# Side-chain replacements in a minibinder against an Ounavirinae protein

The starting design is an 87-residue minibinder that lays its strands against those of its target, the modifier of suppressor tRNAs from Ounavirinae.

Target sequence: MKREINALVKPLTKTQLKAQIDKGGSLDTVYKECRRYGEILYKSDYEYTYTVNFKTNEKVTDLVTEIYISYKDLYWHFELVKGEVKTAGWSINKPAVVDL

Starting design: GKVESVSIPLDGDPKTVMRLTLAPSLALSLEIGDPETNEFSSLLLNRKQAKKLLKILKKRKKKSPYKKNIEKGIKKIEEYLEKTKNQ

Co-folded model of the target and the binder:
């Protein structure tokens, strides 16, 4: 039943996806659309360390996954922490990290 | 890889911090928020936005009590601009 319902769902347009990022919509929606229909060009994990208390200089480290996806003639960038999309963006220009 | 953000407390509101992070992919992100609650708004900066922020930080450095943090931020933005100049 879920598979049959999913087959009825239309892909979003480029304009609709950009609006999710530019107008404060759902970053998860953009990410899922890009993962379903796009091509992953780059995926890497890195440790991200930041200060949480400036009086004690206490720091925290999180694991971030960054992903570039080619979809609808755009290059979409996502940063995930614990499976959640924290940051998303798009560009018409291919990122340098993809050109090896 | 390991990346440490550059954290710059904002003048007049010590609960608000700016974080600059240059990812291994050369994506430059800006976060603004409260480190005690870990509530941050974030965005990816392009080169034009990075140049504007660079000018703001250079101006603010002269009057800020956080000169060392601001200088680290300036150097990080300059690194981003140099490494992405052919994009």
């Amino acid at each position: 039943m879920k598979r049959e319902i999913n087959a009825l769902v239309k892909p979003l347009t480029k304009t609709q996806l950009k609006a999710q990022i530019d107008k404060g919509g759902s970053l998860d929606t953009v990410y899922k659309e890009c993962r379903r229909y796009g091509e992953i060009l780059y995926k890497s994990d890195y440790e991200y360390t930041y200060t949480v208390n400036f009086k004690t200089n206490e720091k925290v480290t999180d694991l971030v996954t960054e992903i570039y996806i080619s979809y609808k003639d755009l290059y979409w960038h996502f940063e995930l922490v614990k499976g959640e999309v924290k940051t998303a963006g798009w560009s018409i220009n291919k990122p340098a990290v993809v050109d090896l | 890889g390991k990346v440490e953000s550059v954290s710059i407390p904002l003048d007049g509101d010590p609960k608000t911090v700016m974080r600059l992070t240059l990812a291994p992919s050369l994506a430059l992100s800006l976060e603004i928020g409260d480190p005690e609650t870990n509530e941050f708004s974030s965005l990816l900066l392009n080169r034009k936005q990075a140049k504007k922020l660079l000018k703001i930080l250079k101006k603010r450095k002269k009057k800020s009590p956080y000169k060392k943090n601001i200088e680290k931020g300036i150097k990080k933005i300059e690194e981003y601009l140099e490494k992405t100049k052919n994009q």

Binder G1, V3 and S5 pair backbone to backbone with target E47 and T49, while neighbouring binder strands cover the target's aromatic Y46, Y48, Y50 and F54. All structures and effects described here come from computational prediction, not measurement. Each mutant is made from, and compared with, the template: the best design so far.

## S29R

Problem: Is complex formation predicted to be favoured or disfavoured by S29R?

Solution: Favoured. In the binder's fourth strand, S29 hardly reaches target E79. The longer, positive arginine forms a salt bridge with it, hydrogen-bonds to target Y46 and lies against Y48 and T87, which probably explains the gain. S29R joins the template.

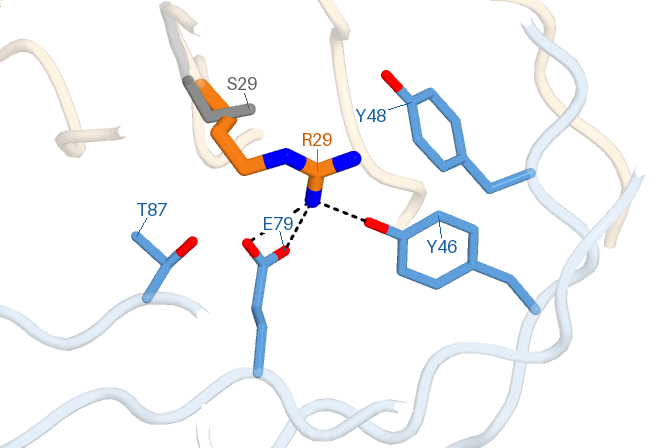
S29R, with the old side chain gray, the new one orange, and target Y46, Y48, E79 and T87 blue. The close-ups each come from a single predicted structure, whose polar contacts are dashed; a bond that most other predictions lack is treated as absent in the text.

## R29S/K76V

Problem: If the binder carried R29S/K76V, would its predicted binding get stronger?

Solution: No, it is predicted to weaken. Serine gives up the arginine's contacts, including the bridge to target E79. Position 76, in the binder's second helix, makes no lasting target contact with either side chain, so the reversal at 29 is the likely cause.

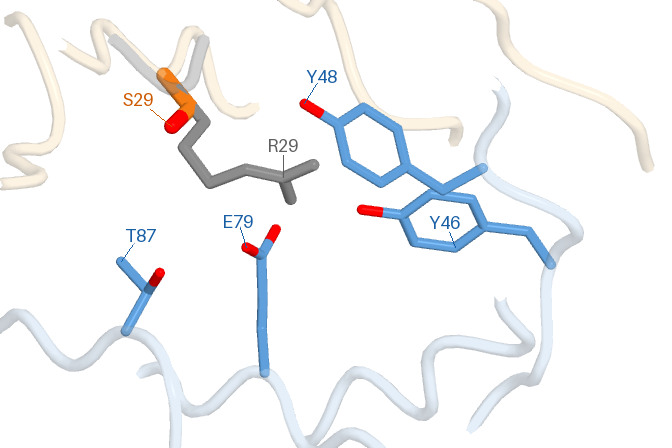
R29S beside target Y46, Y48, E79 and T87.

## K2Y

Problem: Would one expect the K2Y mutant to bind less well than the template?

Solution: No, comparable binding is expected. In the binder's first strand, lysine rests on target E47, whereas tyrosine touches and hydrogen-bonds to T49. Binder V3 also leaves target Y48. The trade appears even, and K2 stays.

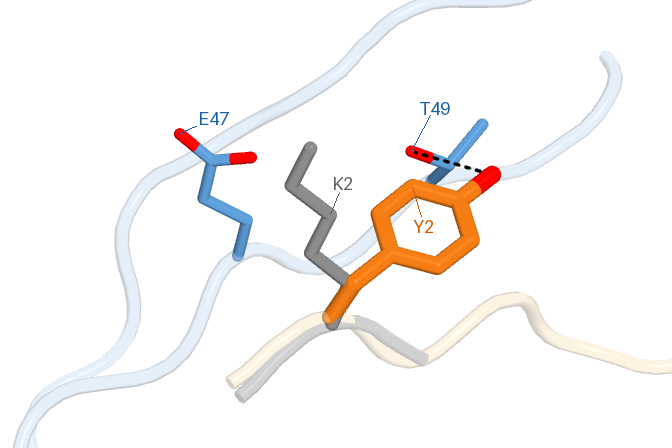
K2Y with target E47 and T49.

## V17S

Problem: Does V17S favour or disfavour the modelled complex?

Solution: It disfavours it. V17, in the binder's third strand, sits against target F54, which the small, polar serine only grazes. Binder S5 also loses contact with target Y48. The phenylalanine ring seems to prefer a nonpolar neighbour.

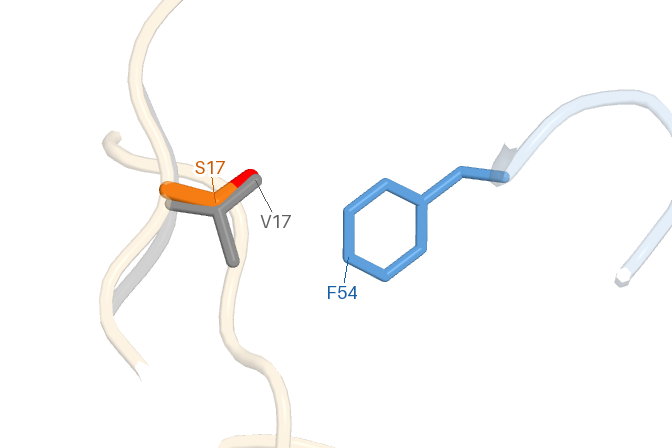
V17S next to target F54.

## S5L

Problem: Would S5L strengthen predicted binding?

Solution: No, it is predicted to weaken greatly. S5, in the loop after the binder's first strand, nestles against target Y48 and pairs with the T49 backbone. With leucine, no reliable bound arrangement emerges. Crowding is plausible, but there are no contacts to confirm it.

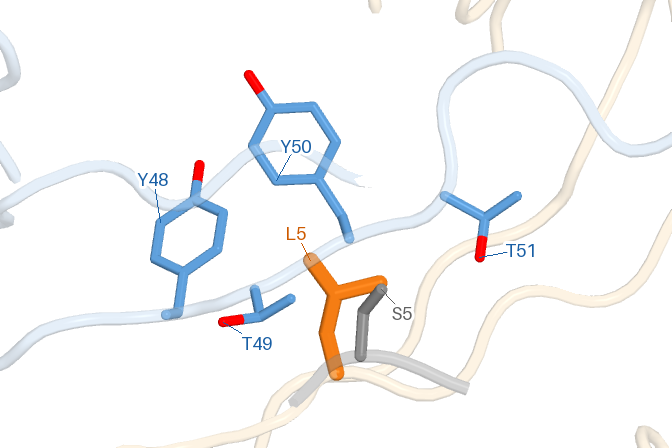
S5L along target Y48, T49, Y50 and T51.

## P24F

Problem: Should the P24F mutant be expected to bind less well than the template?

Solution: Yes, weaker binding is expected. Both residues touch target Y46 from a binder loop, but neighbouring S25 loses its backbone hydrogen bond to target E66, and binder V3 leaves target Y48. Proline's rigidity may hold the loop in a useful shape.

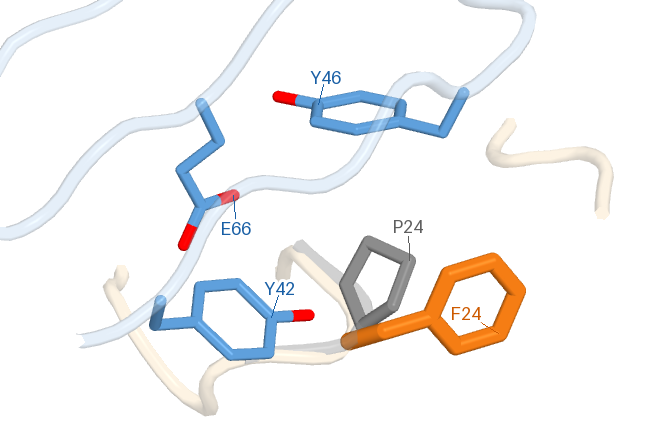
P24F near target Y42, Y46 and E66.

## L44R

Problem: Is complex formation computed to be favoured or disfavoured by L44R?

Solution: Favoured. In the binder's fifth strand, leucine touches target H77 and T87; arginine keeps H77 and exchanges T87 for G89. That shift explains little, though a positive charge may suit nearby target E79. L44R is carried forward alongside S29R.

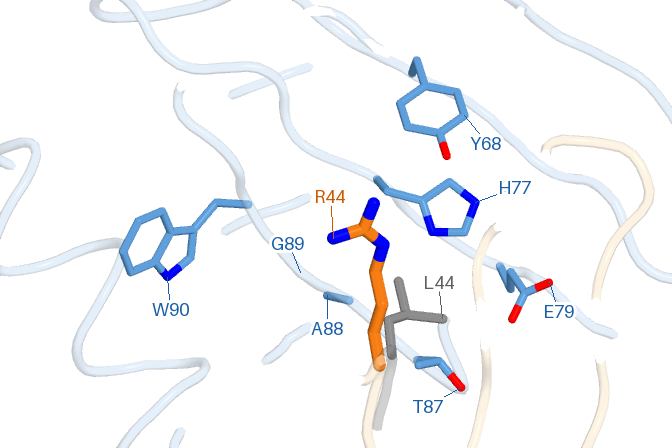
L44R among target H77, E79, T87 and G89.

## R29K

Problem: With R29K, would modelled binding get stronger?

Solution: No, it is predicted to stay about the same. Lysine keeps the salt bridge to target E79 but drops the Y46 hydrogen bond and T87 contact. This suggests that the charge pair matters most at binder position 29. The template retains arginine.

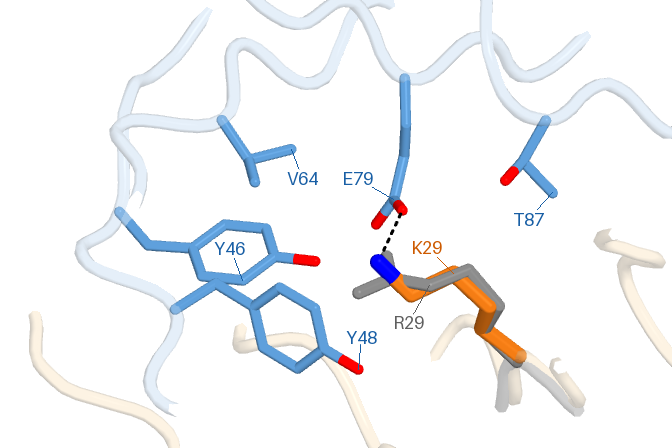
R29K with target Y46, Y48, E79 and T87.

## S5L/R19I

Problem: Is the S5L/R19I mutant predicted to bind less well than the template?

Solution: Yes, far weaker binding is predicted. R19, in the binder's third strand, lies on target Y50 and hydrogen-bonds to the T51 backbone, a bond isoleucine's side chain cannot make. The mutant cannot be placed reliably on the target. S5L alone had that effect too, so the cost of R19I is unknown.

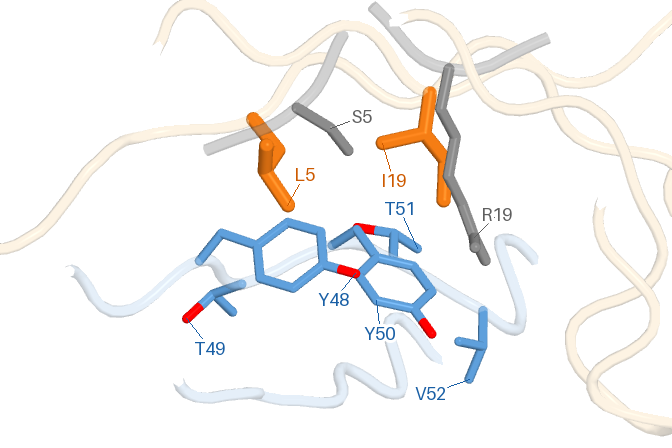
S5L/R19I along target Y48 through V52.

## P24I/Q87H

Problem: Is the predicted complex favoured or disfavoured by P24I/Q87H?

Solution: Strongly disfavoured. Binder I24 still touches target Y46. At the binder's C terminus, glutamine only brushes target N93 and A96, while H87 hydrogen-bonds with N93 and K94 and rests on A96. These contacts do not explain the decline. Losing proline may matter, as with P24F, but neither replacement is tested alone.

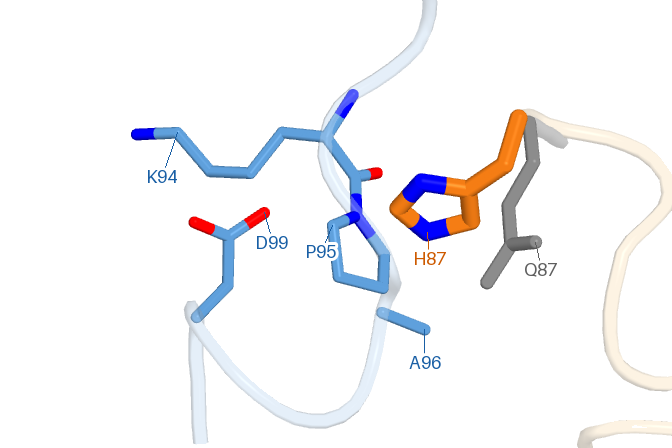
Q87H near target K94, P95, A96 and D99.

## S5N

Problem: If the binder carried S5N, would computed binding improve?

Solution: No, it is computed to weaken sharply. Asparagine preserves the backbone pairing with target T49 but leans on Y50 instead of Y48. Since polar asparagine and nonpolar leucine both fare badly, serine's small size is probably what suits this spot.

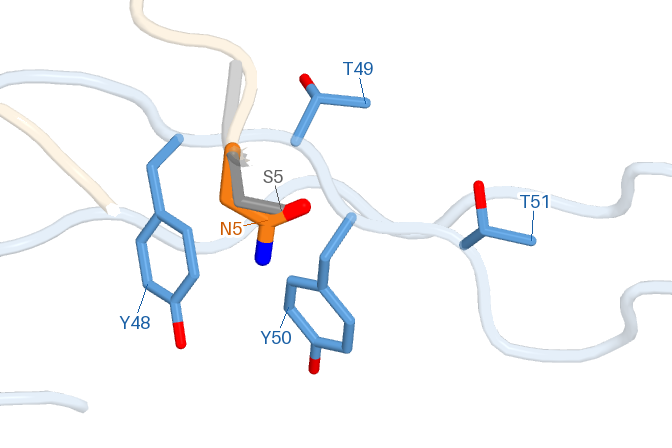
S5N beside target Y48, T49 and Y50.

## A27E

Problem: Is the A27E mutant expected to bind less well than the template?

Solution: Yes, weaker binding is expected. A27, in the binder's fourth strand, lightly contacts target E66, Y68 and H77. Glutamate hydrogen-bonds to Y68, but binder S25 loses its Y68 contact and backbone bond to E66, and binder S42 loses a hydrogen bond to target T87. Added bulk, perhaps with repulsion from E66, may unsettle these neighbours.

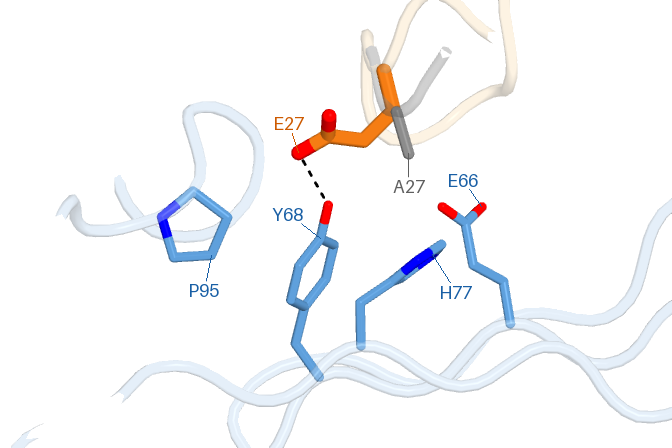
A27E facing target E66, Y68 and H77.

## A27N

Problem: Does A27N favour or disfavour predicted complex formation?

Solution: It strongly disfavours it. Asparagine hydrogen-bonds to target E66, Y68 and H77, yet binder S25 and S42 suffer the same losses as with glutamate. Because asparagine is neutral, size is a likelier shared cause than charge. New hydrogen bonds need not repay the contacts they displace.

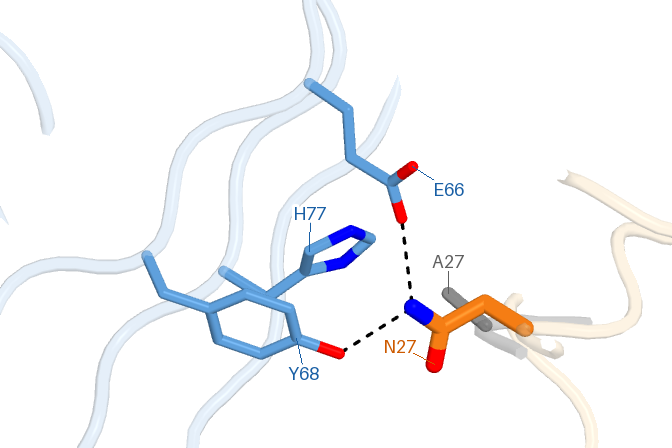
A27N facing target E66, Y68 and H77.

## G1I/R44H

Problem: Would G1I/R44H make modelled binding stronger?

Solution: No, it is predicted to weaken. At the binder's N terminus, isoleucine keeps the backbone pairing with target E47 and adds contact with Y46. Binder H44 hydrogen-bonds to target H77 and E79, while binder S42 loses its bond to target T87. Losing arginine's charge may be responsible, but the two replacements cannot be separated.

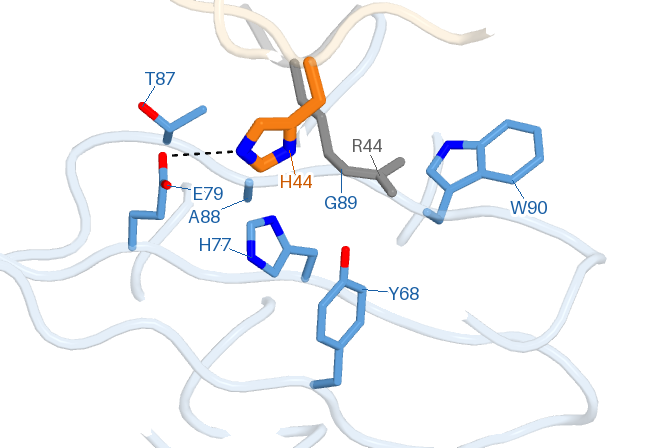
R44H among target H77, E79, T87 and A88.

## V3R/A23L

Problem: Is the V3R/A23L mutant expected to bind less well than the template?

Solution: No, better binding is expected. In the binder's first strand, R3 keeps the backbone pairing and contact with target Y46 but leaves Y48. In the third strand, L23 extends beyond target Y46 to E66. Binder R44 gains salt bridges to target E66 and E79, which may outweigh lost contacts with target T87 and binder S25's lost backbone bond. Neither replacement can be credited alone, and both enter the template.

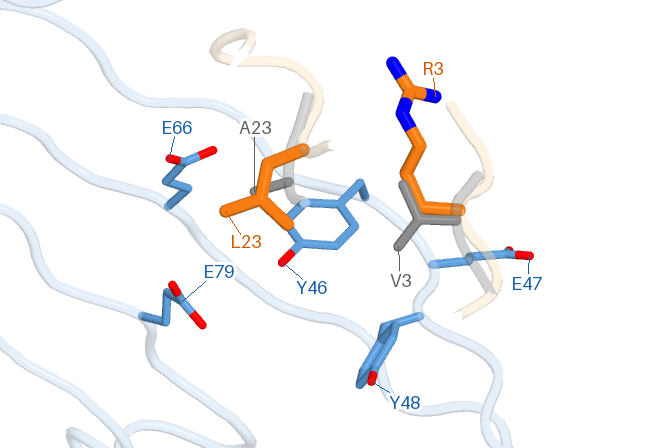
V3R/A23L with target Y46, E47, Y48, E66 and E79.

## R3I/S7K

Problem: Is complex formation predicted to be favoured or disfavoured by R3I/S7K?

Solution: Heavily disfavoured. Binder I3 regains target Y48, and K7, in the second strand, touches target F54 as serine does. However, binder S5 loses its pairing with target T49, and binder R19 lets go of target Y50 and T51. The strand alignment seems disturbed, though either replacement could be the cause.

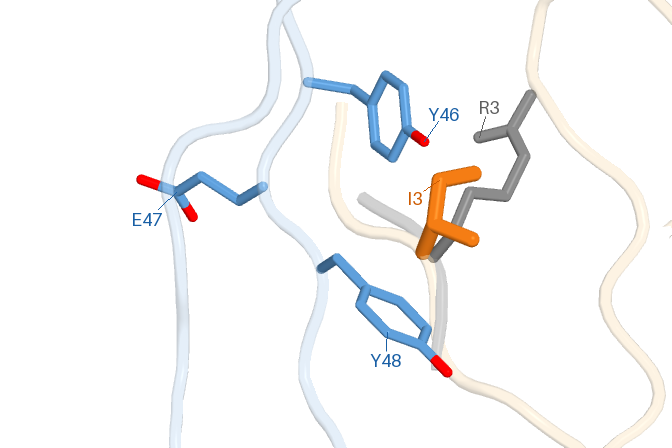
R3I beside target Y46, E47 and Y48.

## E4S

Problem: If the binder carried E4S, would predicted binding get stronger?

Solution: No, it is predicted to become much weaker. E4, in the binder's first strand, forms a salt bridge with target K59; serine keeps only the contact with T49. Binder R44 also loses both its salt bridges, suggesting that this charge pair helps position the wider interface.

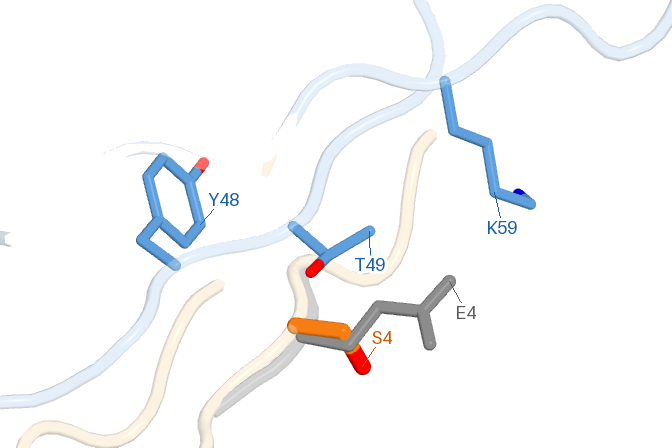
E4S with target Y48, T49 and K59.

## R44Y

Problem: Would one expect the R44Y mutant to bind less well than the template?

Solution: Yes, much weaker binding is expected. Tyrosine spreads over target T87, A88 and G89 and hydrogen-bonds to H77 and E79, but cannot form arginine's salt bridges with E66 and E79. Broader packing apparently cannot substitute for positive charge.

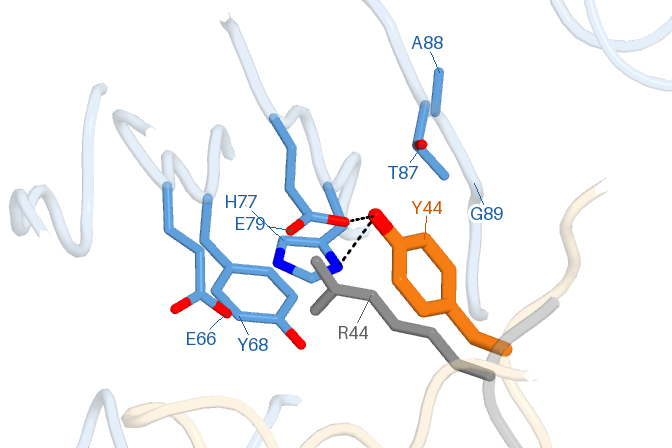
R44Y among target E66, Y68, H77, E79 and T87.

## The final design

The best design is S29R/L44R/V3R/A23L. It is predicted to bind far better than the starting design, and its interface is modelled with confidence.

Final sequence: GKRESVSIPLDGDPKTVMRLTLLPSLALRLEIGDPETNEFSSLRLNRKQAKKLLKILKKRKKKSPYKKNIEKGIKKIEEYLEKTKNQ

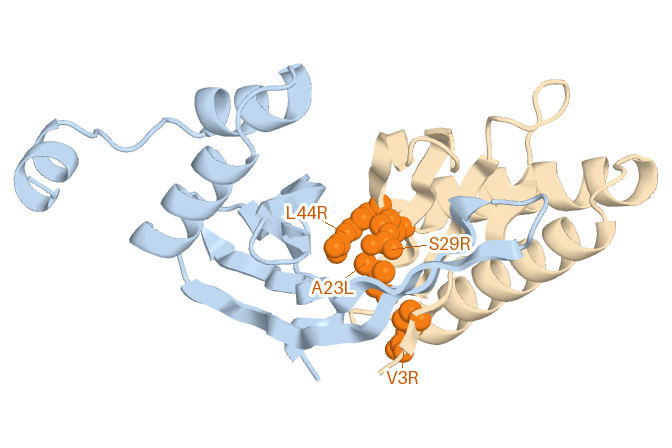
The whole final complex, with the target pale blue, the binder pale orange and side chains that differ from the start as orange spheres.

## What this target wants from a binder

The predictions favour a binder whose first five residues run along target E47 to T49, pairing through the backbone, with glutamate at position 4 to meet target K59. They also favour long, positive side chains facing the target's acids: arginine or lysine at 29 for E79, and arginine at 44 for E66 and E79.

Over the target's aromatic residues, they favour nonpolar valine at binder position 17 against F54, and proline at 24 against Y46. Binder R3 and L23 are supported only as a pair, while position 2 accepts lysine or tyrosine.

The changes to avoid, on these predictions, are enlarging binder S5 or A27, replacing P24 with a bulky hydrophobic residue, and removing the charge at 4, 29 or 44, even where the replacement adds packing or hydrogen bonds of its own.